# Side-chain swaps in an antibody Fv against aldehyde-activating protein

The target is aldehyde-activating protein from Pseudomonadota.

Target sequence: MTMATQHYTGSCQCGAVAFEADLDLDRTVTCNCSRCRKLGSILAFTPESSFSLNEGGETALNEYRFNTHKITHLFCATCGIEPMARATAPDGTPTVAVNVRCLDGVDLKSLTPHEHDGASA

Starting heavy and light chains, each numbered sequentially: VH: EVQLVQSGAEVKKPGSSVKVSCKASGGDVKNIPFSWVRQAPGQGLEWMGGIDLLAPSLNYAQKFQGRVTITADESTSTAYMELSSLRSEDTAVYYCARPATVRRKSKSTSHSWGQGTLVTVSS VL: NFMLTQPHSVSESPGKTVTISCTRSSGSIGSDYVYWYQQRPGSAPTTVIYRNTNRPSGVPDRFSGSIDSSSNSASLTISGLKTEDEADYYCQSRDHDGDIEVFGGGTKLTVL

Here is the predicted structure of the unmutated complex.
Amino acid sequence: MTMATQHYTGSCQCGAVAFEADLDLDRTVTCNCSRCRKLGSILAFTPESSFSLNEGGETALNEYRFNTHKITHLFCATCGIEPMARATAPDGTPTVAVNVRCLDGVDLKSLTPHEHDGASA
Amino acid sequence: EVQLVQSGAEVKKPGSSVKVSCKASGGDVKNIPFSWVRQAPGQGLEWMGGIDLLAPSLNYAQKFQGRVTITADESTSTAYMELSSLRSEDTAVYYCARPATVRRKSKSTSHSWGQGTLVTVSS
Amino acid sequence: NFMLTQPHSVSESPGKTVTISCTRSSGSIGSDYVYWYQQRPGSAPTTVIYRNTNRPSGVPDRFSGSIDSSSNSASLTISGLKTEDEADYYCQSRDHDGDIEVFGGGTKLTVL
Repeated sequence: MTMATQHYTGSCQCGAVAFEADLDLDRTVTCNCSRCRKLGSILAFTPESSFSLNEGGETALNEYRFNTHKITHLFCATCGIEPMARATAPDGTPTVAVNVRCLDGVDLKSLTPHEHDGASA
Repeated sequence: EVQLVQSGAEVKKPGSSVKVSCKASGGDVKNIPFSWVRQAPGQGLEWMGGIDLLAPSLNYAQKFQGRVTITADESTSTAYMELSSLRSEDTAVYYCARPATVRRKSKSTSHSWGQGTLVTVSS
Repeated sequence: NFMLTQPHSVSESPGKTVTISCTRSSGSIGSDYVYWYQQRPGSAPTTVIYRNTNRPSGVPDRFSGSIDSSSNSASLTISGLKTEDEADYYCQSRDHDGDIEVFGGGTKLTVL
């Protein structure tokens, strides 16, 4: 049996940023880096080709980068929620880290994320 | 429990390259990062770089930037480290290791090291 | 980037207690988890402490890890020393933003 990638919808709190993504919620992480520990985010990664924003979503986001600048954190300019970040996978694939707390209909208590010790941002 | 098995010892000439493999088996092998660490004879442990396919990242120690290439094949749960332009100072045992990752609500944690791969660089 | 400094060697008698220090040169020791590895001659390292204070399954409870913010250091303490504890011990930490791993220089423990 394979654990399935499924289609999800989600948004920031105010709705200005809404998105769809194909995610495998058995492949989730938490990160204790200086930003992620403050956000409390639970992340799932998907190729950018499997992620889409609503019309106007790109302009509703502000960017934040720090440290190596390899990760572009994207947060809603209105409500401050960070629904996603952008990065590049080791094979060069453009990748989105989705904050699964922003997903519709997900039982967060059922997740078993891997704890990642200070991985890159 | 995840086990890391590395490719066998190699003897190389200066100026050549070596590629060491590290295959993960057992446990949840698709969700582990790999770290590469070497140890020259009589010396301490020296980090070379690491790769993570789950929270994707690839980082190299500054000393090896430009000479080391780390890759992984998720389908075979195998990581690779290639070191080019070899010199005698590169004679060392090369280890892969799994940095500690802890699945939330898991009762056990493992932090594994491969058995090591001796690379000897001589004329 | 920071360095981790360990004593080159320590020794103590069987049944006694030894503490191996690991001092961080810049930034706080408390910012990033510290790991401890044991390496016997001719063998690969094994983990004896992860995330500052935790023992993997199979590691005796006489091994303990601690953090001291005032000296900016981590410590591995081994009580009830046995001859089998004779090994090299390494501390290691990661930048909490995930850029690098740093190993201490290693400490040779002799049990006499």

All structures and binding changes here are computed predictions, not laboratory measurements.

## The CDR-H2 patch and the light-chain loops

Might the heavy V29S + heavy P56V + light E101R variant be expected to bind the target more poorly?

Result: No; it is predicted to bind better. Light E101 has no lasting target contact, whereas arginine forms a salt bridge with target D117 and hydrogen-bonds to the backbone of target S120 and A121. A positive charge plausibly suits this acidic C-terminal tail. Heavy V56 keeps proline's contacts with target F45 and A89 but loses P90, which heavy L53 now meets. Heavy position 29 stays off the target. No swap can be credited alone, and all three pass into the parent, the best design so far.

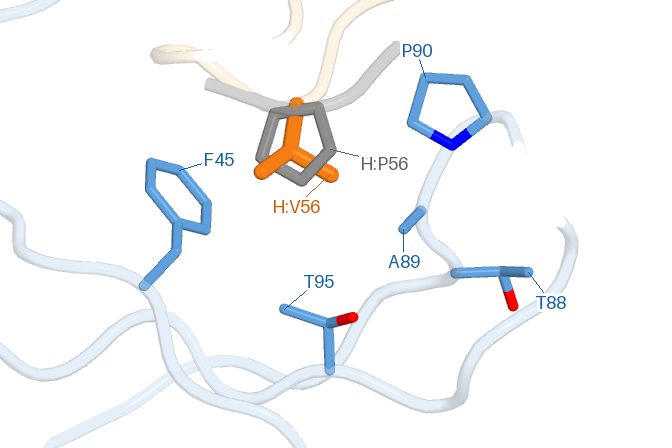
Heavy P56V near target F45, A89 and P90, with the old side chain gray, the new one orange and target residues blue. These views use one predicted model apiece and draw its polar contacts as dashes; the text follows the consensus of the predictions, so the two can differ.

Does heavy L53G + light Y33H + light R51P make the modelled binder stickier?

Result: No, it is predicted to be far less sticky. In the parent, heavy L53 rests against target P90, light Y33 lies against target D117, and light R51 forms salt bridges with target E115 and D117. The variant cannot be placed reliably, so its contacts are unknown. Losing a hydrophobic side chain and a positive charge may both contribute. The parent stays.

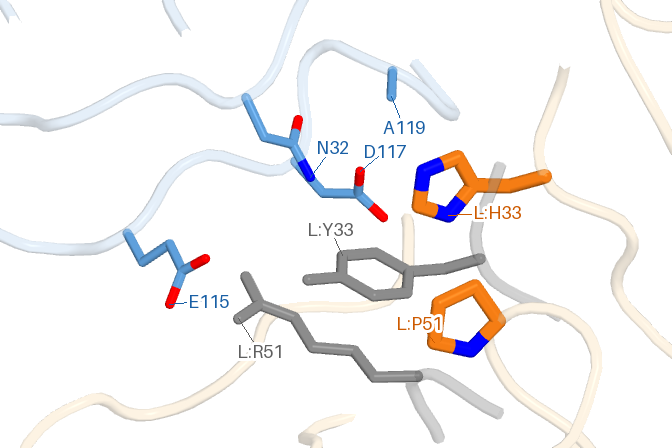
Light Y33H and light R51P near target N32, E115, D117 and A119.

Is heavy A55N + heavy S57I + light D99N predicted to impair binding?

Result: Yes, computed binding is severely impaired. In the parent, heavy A55 sits against target H116, heavy S57 grazes target P90, H116 and A119, and light D99 hydrogen-bonds to target N67 and touches A119. Larger side chains may crowd CDR-H2, but no trustworthy arrangement emerges to confirm this. The swaps are dropped.

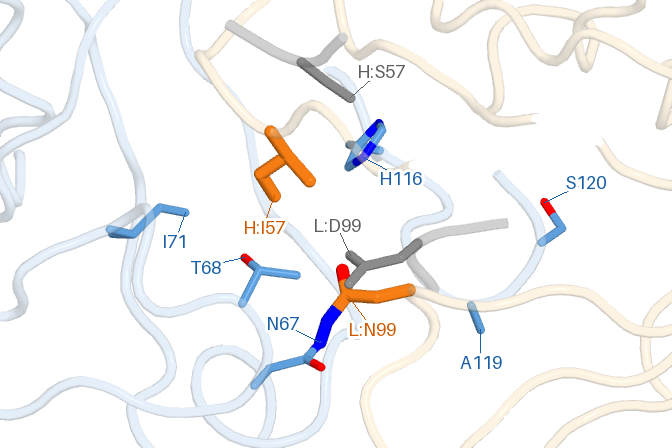
Light D99N and heavy S57I with target N67, T68, H116 and A119.

## The heavy-chain loops and the target's strands

Would heavy V102R + heavy S108L be expected to weaken binding?

Result: No; stronger binding is expected. Heavy V102 pairs with target E115 through a backbone hydrogen bond. Arginine preserves that bond, lies against the glutamate and adds a salt bridge to it. Neither serine nor leucine at heavy 108 holds a target contact, so the charge pair is the likelier cause, though it is not tested alone. This variant becomes the parent.

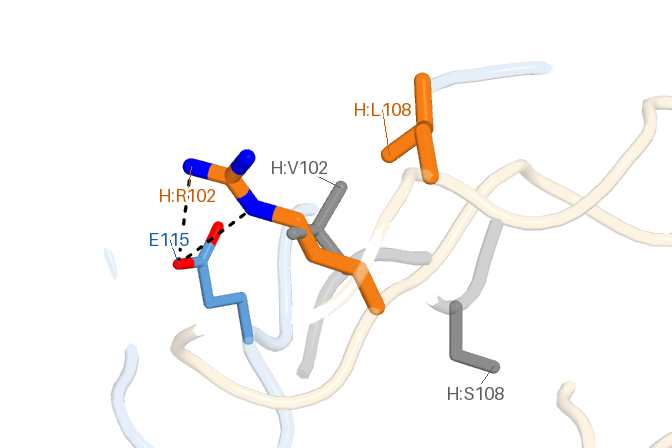
Heavy V102R and heavy S108L, shown with target E115.

Is the binder predicted to be stickier with heavy V56T + heavy L58I + light Y33F?

Result: No, it is modelled as much less sticky. The parent's heavy V56 and L58 cover a nonpolar patch of target F45, A89 and P90, while light Y33 touches target D117. Threonine brings a hydroxyl to that patch, isoleucine moves a branch point, and phenylalanine removes a hydroxyl. Any of these could matter, and the variant's placement is too uncertain to say which. The parent is retained.

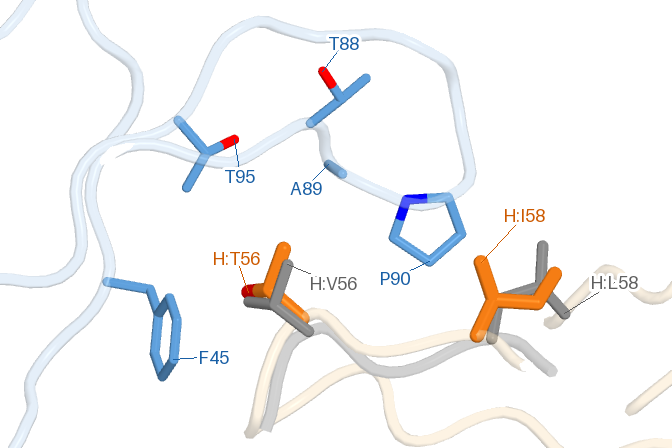
Heavy V56T and heavy L58I near target F45, A89 and P90.

Does heavy A100I + heavy R103K + heavy R104L impair modelled binding?

Result: Yes, predicted binding falls sharply. Heavy R103 hydrogen-bonds to target D26, T112 and H114, while heavy R104 lies along target T112 and P113 and pairs with the latter's backbone. Neither replacement keeps a lasting contact, although lysine retains the charge. Heavy I100 preserves alanine's backbone bond to target S120 and adds packing there. The lost arginine contacts probably explain the decline, and the parent stands.

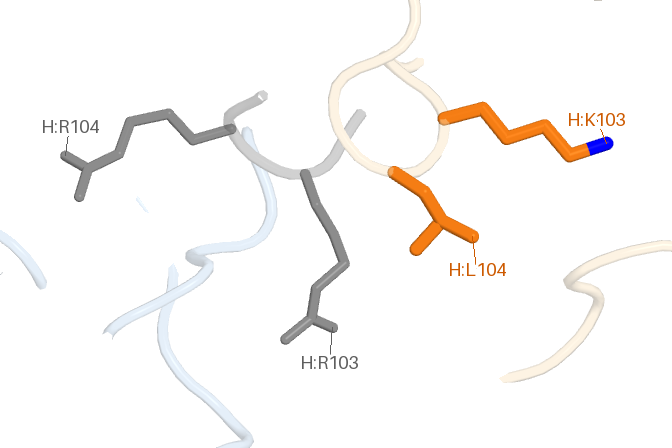
Heavy R104L and heavy R103K, with the old binder overlaid on the new pose and no target residue near enough to draw.

## Around target H116 and D117

Might heavy S106G + heavy S110E + light R94Y be expected to bind more poorly?

Result: No; the prediction is for better binding. Light R94 hydrogen-bonds to target N32 and the backbone of D117, whereas tyrosine rests against target A119. Heavy positions 106 and 110 lack persistent target contacts before and after. Elsewhere, heavy A100 gains a backbone bond with target D117, and heavy P33 and T101 close against target H116, although some other packing is lost. The tail may be better seated overall. All three swaps carry forward.

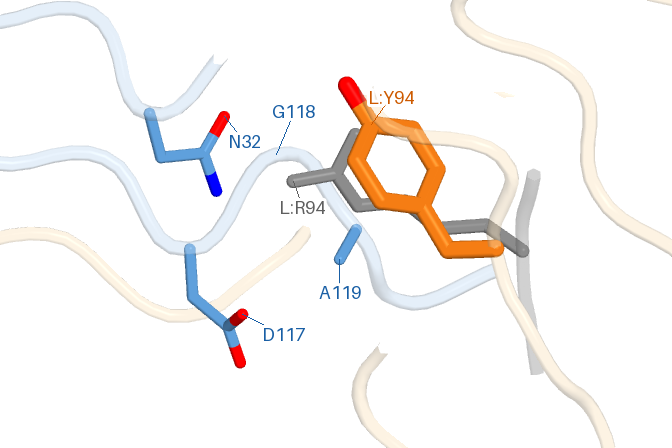
Light R94Y near target N32, D117, G118 and A119.

Does heavy D52F + heavy R102I + light Y35Q make for a stickier binder in the prediction?

Result: No, a far less sticky one is predicted. Heavy I102 keeps the backbone bond to target E115 but cannot form the salt bridge. Light Q35 gives up tyrosine's hydrogen bond and packing with target D117, bonding to the backbone of target A119 instead. Heavy F52 meets target H116 more fully than aspartate does, but heavy P33 and L54 lose that histidine. Weaker engagement of the two target acids is a plausible cause. The parent is unchanged.

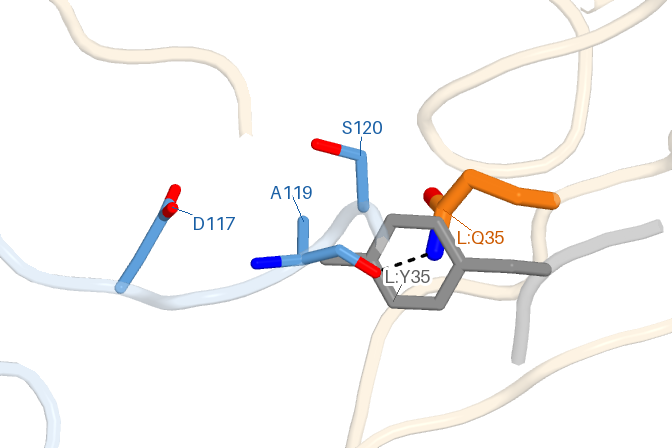
Light Y35Q beside target D117, A119 and S120.

Is binding expected to suffer with heavy L54E + light H96N + light R101Y?

Result: Yes, it is expected to suffer greatly. Heavy L54 nestles among target R27, V29, H114 and H116. Glutamate keeps only H114, perhaps because a charge fits poorly where leucine packs. Light position 96 moves from target C33 and S34 to N32. Light Y101 keeps arginine's bond to the backbone of target G118 but loses the one to S120. The blame cannot be apportioned, and none of the swaps is kept.

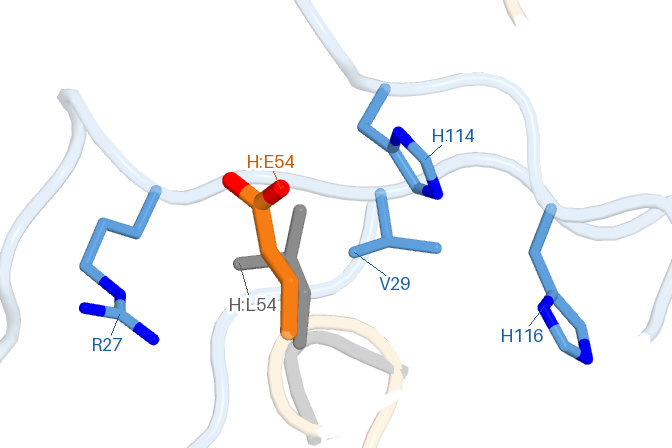
Heavy L54E among target R27, V29, H114 and H116.

## The loops along the target's C-terminal stretch

Might the heavy P99A variant be expected to bind more poorly?

Result: No; it should bind better, by prediction. Proline presses against target D117 and G118, while alanine only brushes target D117 and S120. A backbone hydrogen bond to target N67 also passes from light D97 to light H96. These contacts do not explain the gain, though removing the ring may relieve crowding or backbone strain. Alanine joins the parent.

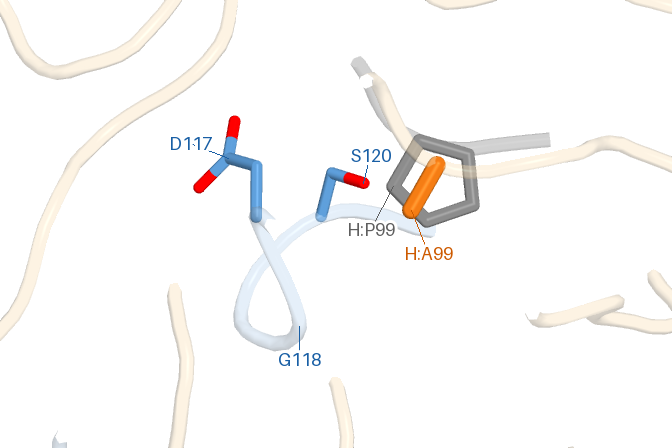
Heavy P99A near target D117, G118 and S120.

Does light R101K make the modelled binder stickier?

Result: No, it is computed to be less sticky. Lysine retains the charge and the hydrogen bonds to the backbone of target G118 and S120, and even adds contact with target A119. Heavy S35, however, loses touch with target A121. The contacts give no clear cause, but arginine's broad, flat end may position the tail better. The parent keeps arginine.

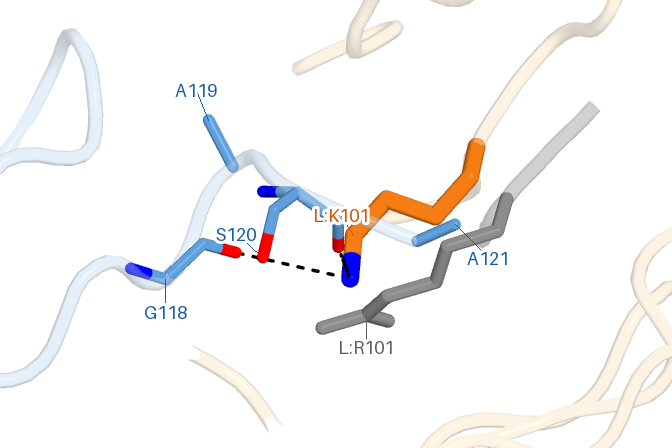
Light R101K alongside target G118, A119, S120 and A121.

Is heavy R103Y predicted to impair binding?

Result: Yes, a large loss is predicted. Arginine forms a salt bridge with target D26 and hydrogen-bonds to both D26 and T112, linking two target loops. Tyrosine keeps only the contact with target H114. Neighbouring heavy R104 also loses its backbone pairing with target P113 and its salt bridge to target E115. This single swap suggests that heavy R103 anchors this part of CDR-H3, and the arginine stays.

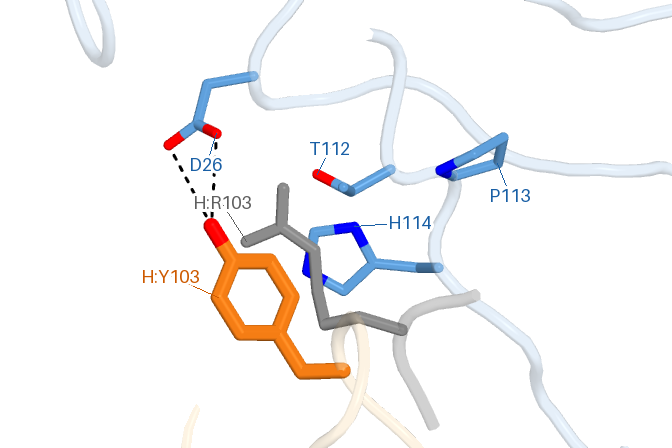
Heavy R103Y with target D26, T112, P113 and H114.

Would poorer binding be expected from heavy A99Y + heavy H111W + light R101H?

Result: Yes, much poorer binding is expected. Heavy W111 loses histidine's hydrogen bond to the backbone of target A121. Light H101 touches target A119 but lacks arginine's bonds to target G118 and S120. Heavy Y99 puts a large ring against target D117, which alanine only skims. The binder shifts on the target, possibly through both crowding and lost hydrogen bonds. The parent remains.

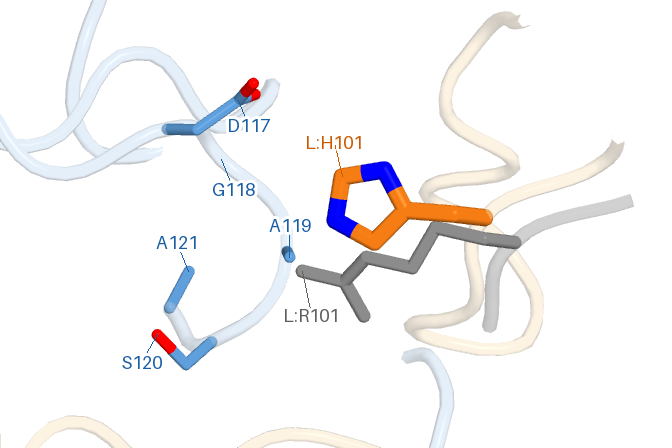
Light R101H beside the target stretch from D117 to A121.

Is the binder expected to be stickier with heavy P33L?

Result: No, it is predicted to be less sticky. Proline lies against target H116, whereas leucine meets target G118 instead. Heavy T101 gains a hydrogen bond to the backbone of target E115, apparently too little to compensate. The compact ring may fit the histidine better or help shape CDR-H1. Proline is retained.

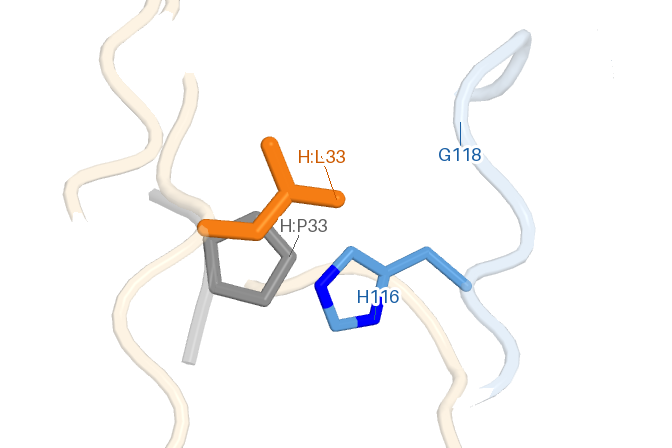
Heavy P33L near target H116 and G118.

## The whole interface

The best design is the heavy P99A variant, which is confidently placed on the target and predicted to bind far better than the start. It carries heavy V29S + P56V + P99A + V102R + S106G + S108L + S110E and light R94Y + E101R.

Final sequences: VH: EVQLVQSGAEVKKPGSSVKVSCKASGGDSKNIPFSWVRQAPGQGLEWMGGIDLLAVSLNYAQKFQGRVTITADESTSTAYMELSSLRSEDTAVYYCARAATRRRKGKLTEHSWGQGTLVTVSS VL: NFMLTQPHSVSESPGKTVTISCTRSSGSIGSDYVYWYQQRPGSAPTTVIYRNTNRPSGVPDRFSGSIDSSSNSASLTISGLKTEDEADYYCQSYDHDGDIRVFGGGTKLTVL

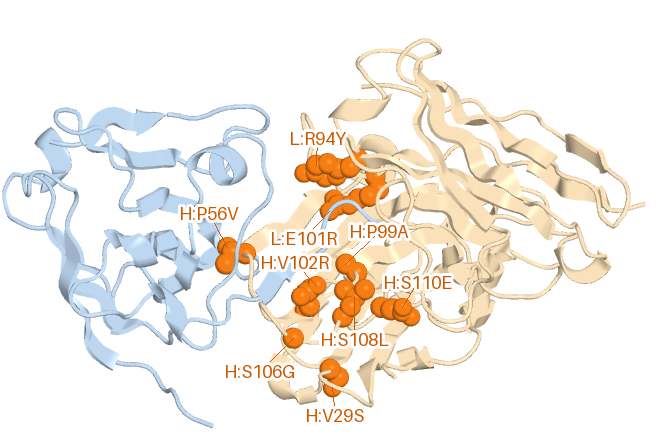
The final complex, with the target pale blue, the binder pale orange and side chains that differ from the start as orange spheres.

The predictions favor a binder that follows the target from T112 to its C-terminus. Heavy A100, R102 and R104 pair with that backbone, and heavy R102 and R104 offer positive charge to target E115. Single swaps support arginine over tyrosine at heavy 103, arginine over lysine at light 101, proline over leucine at heavy 33, and alanine over proline at heavy 99.

Less directly, the predictions for combined swaps favor nonpolar side chains at heavy 54, by target V29, and at heavy 53, 56 and 58, over target F45, A89 and P90. They also favor tyrosines at light 35 and 94 and a hydrogen-bonding histidine at heavy 111 around the tail. They argue against adding polarity to the nonpolar contacts, crowding the tail with large rings at heavy 99 and 111, or stripping target D26, E115 and D117 of their partners.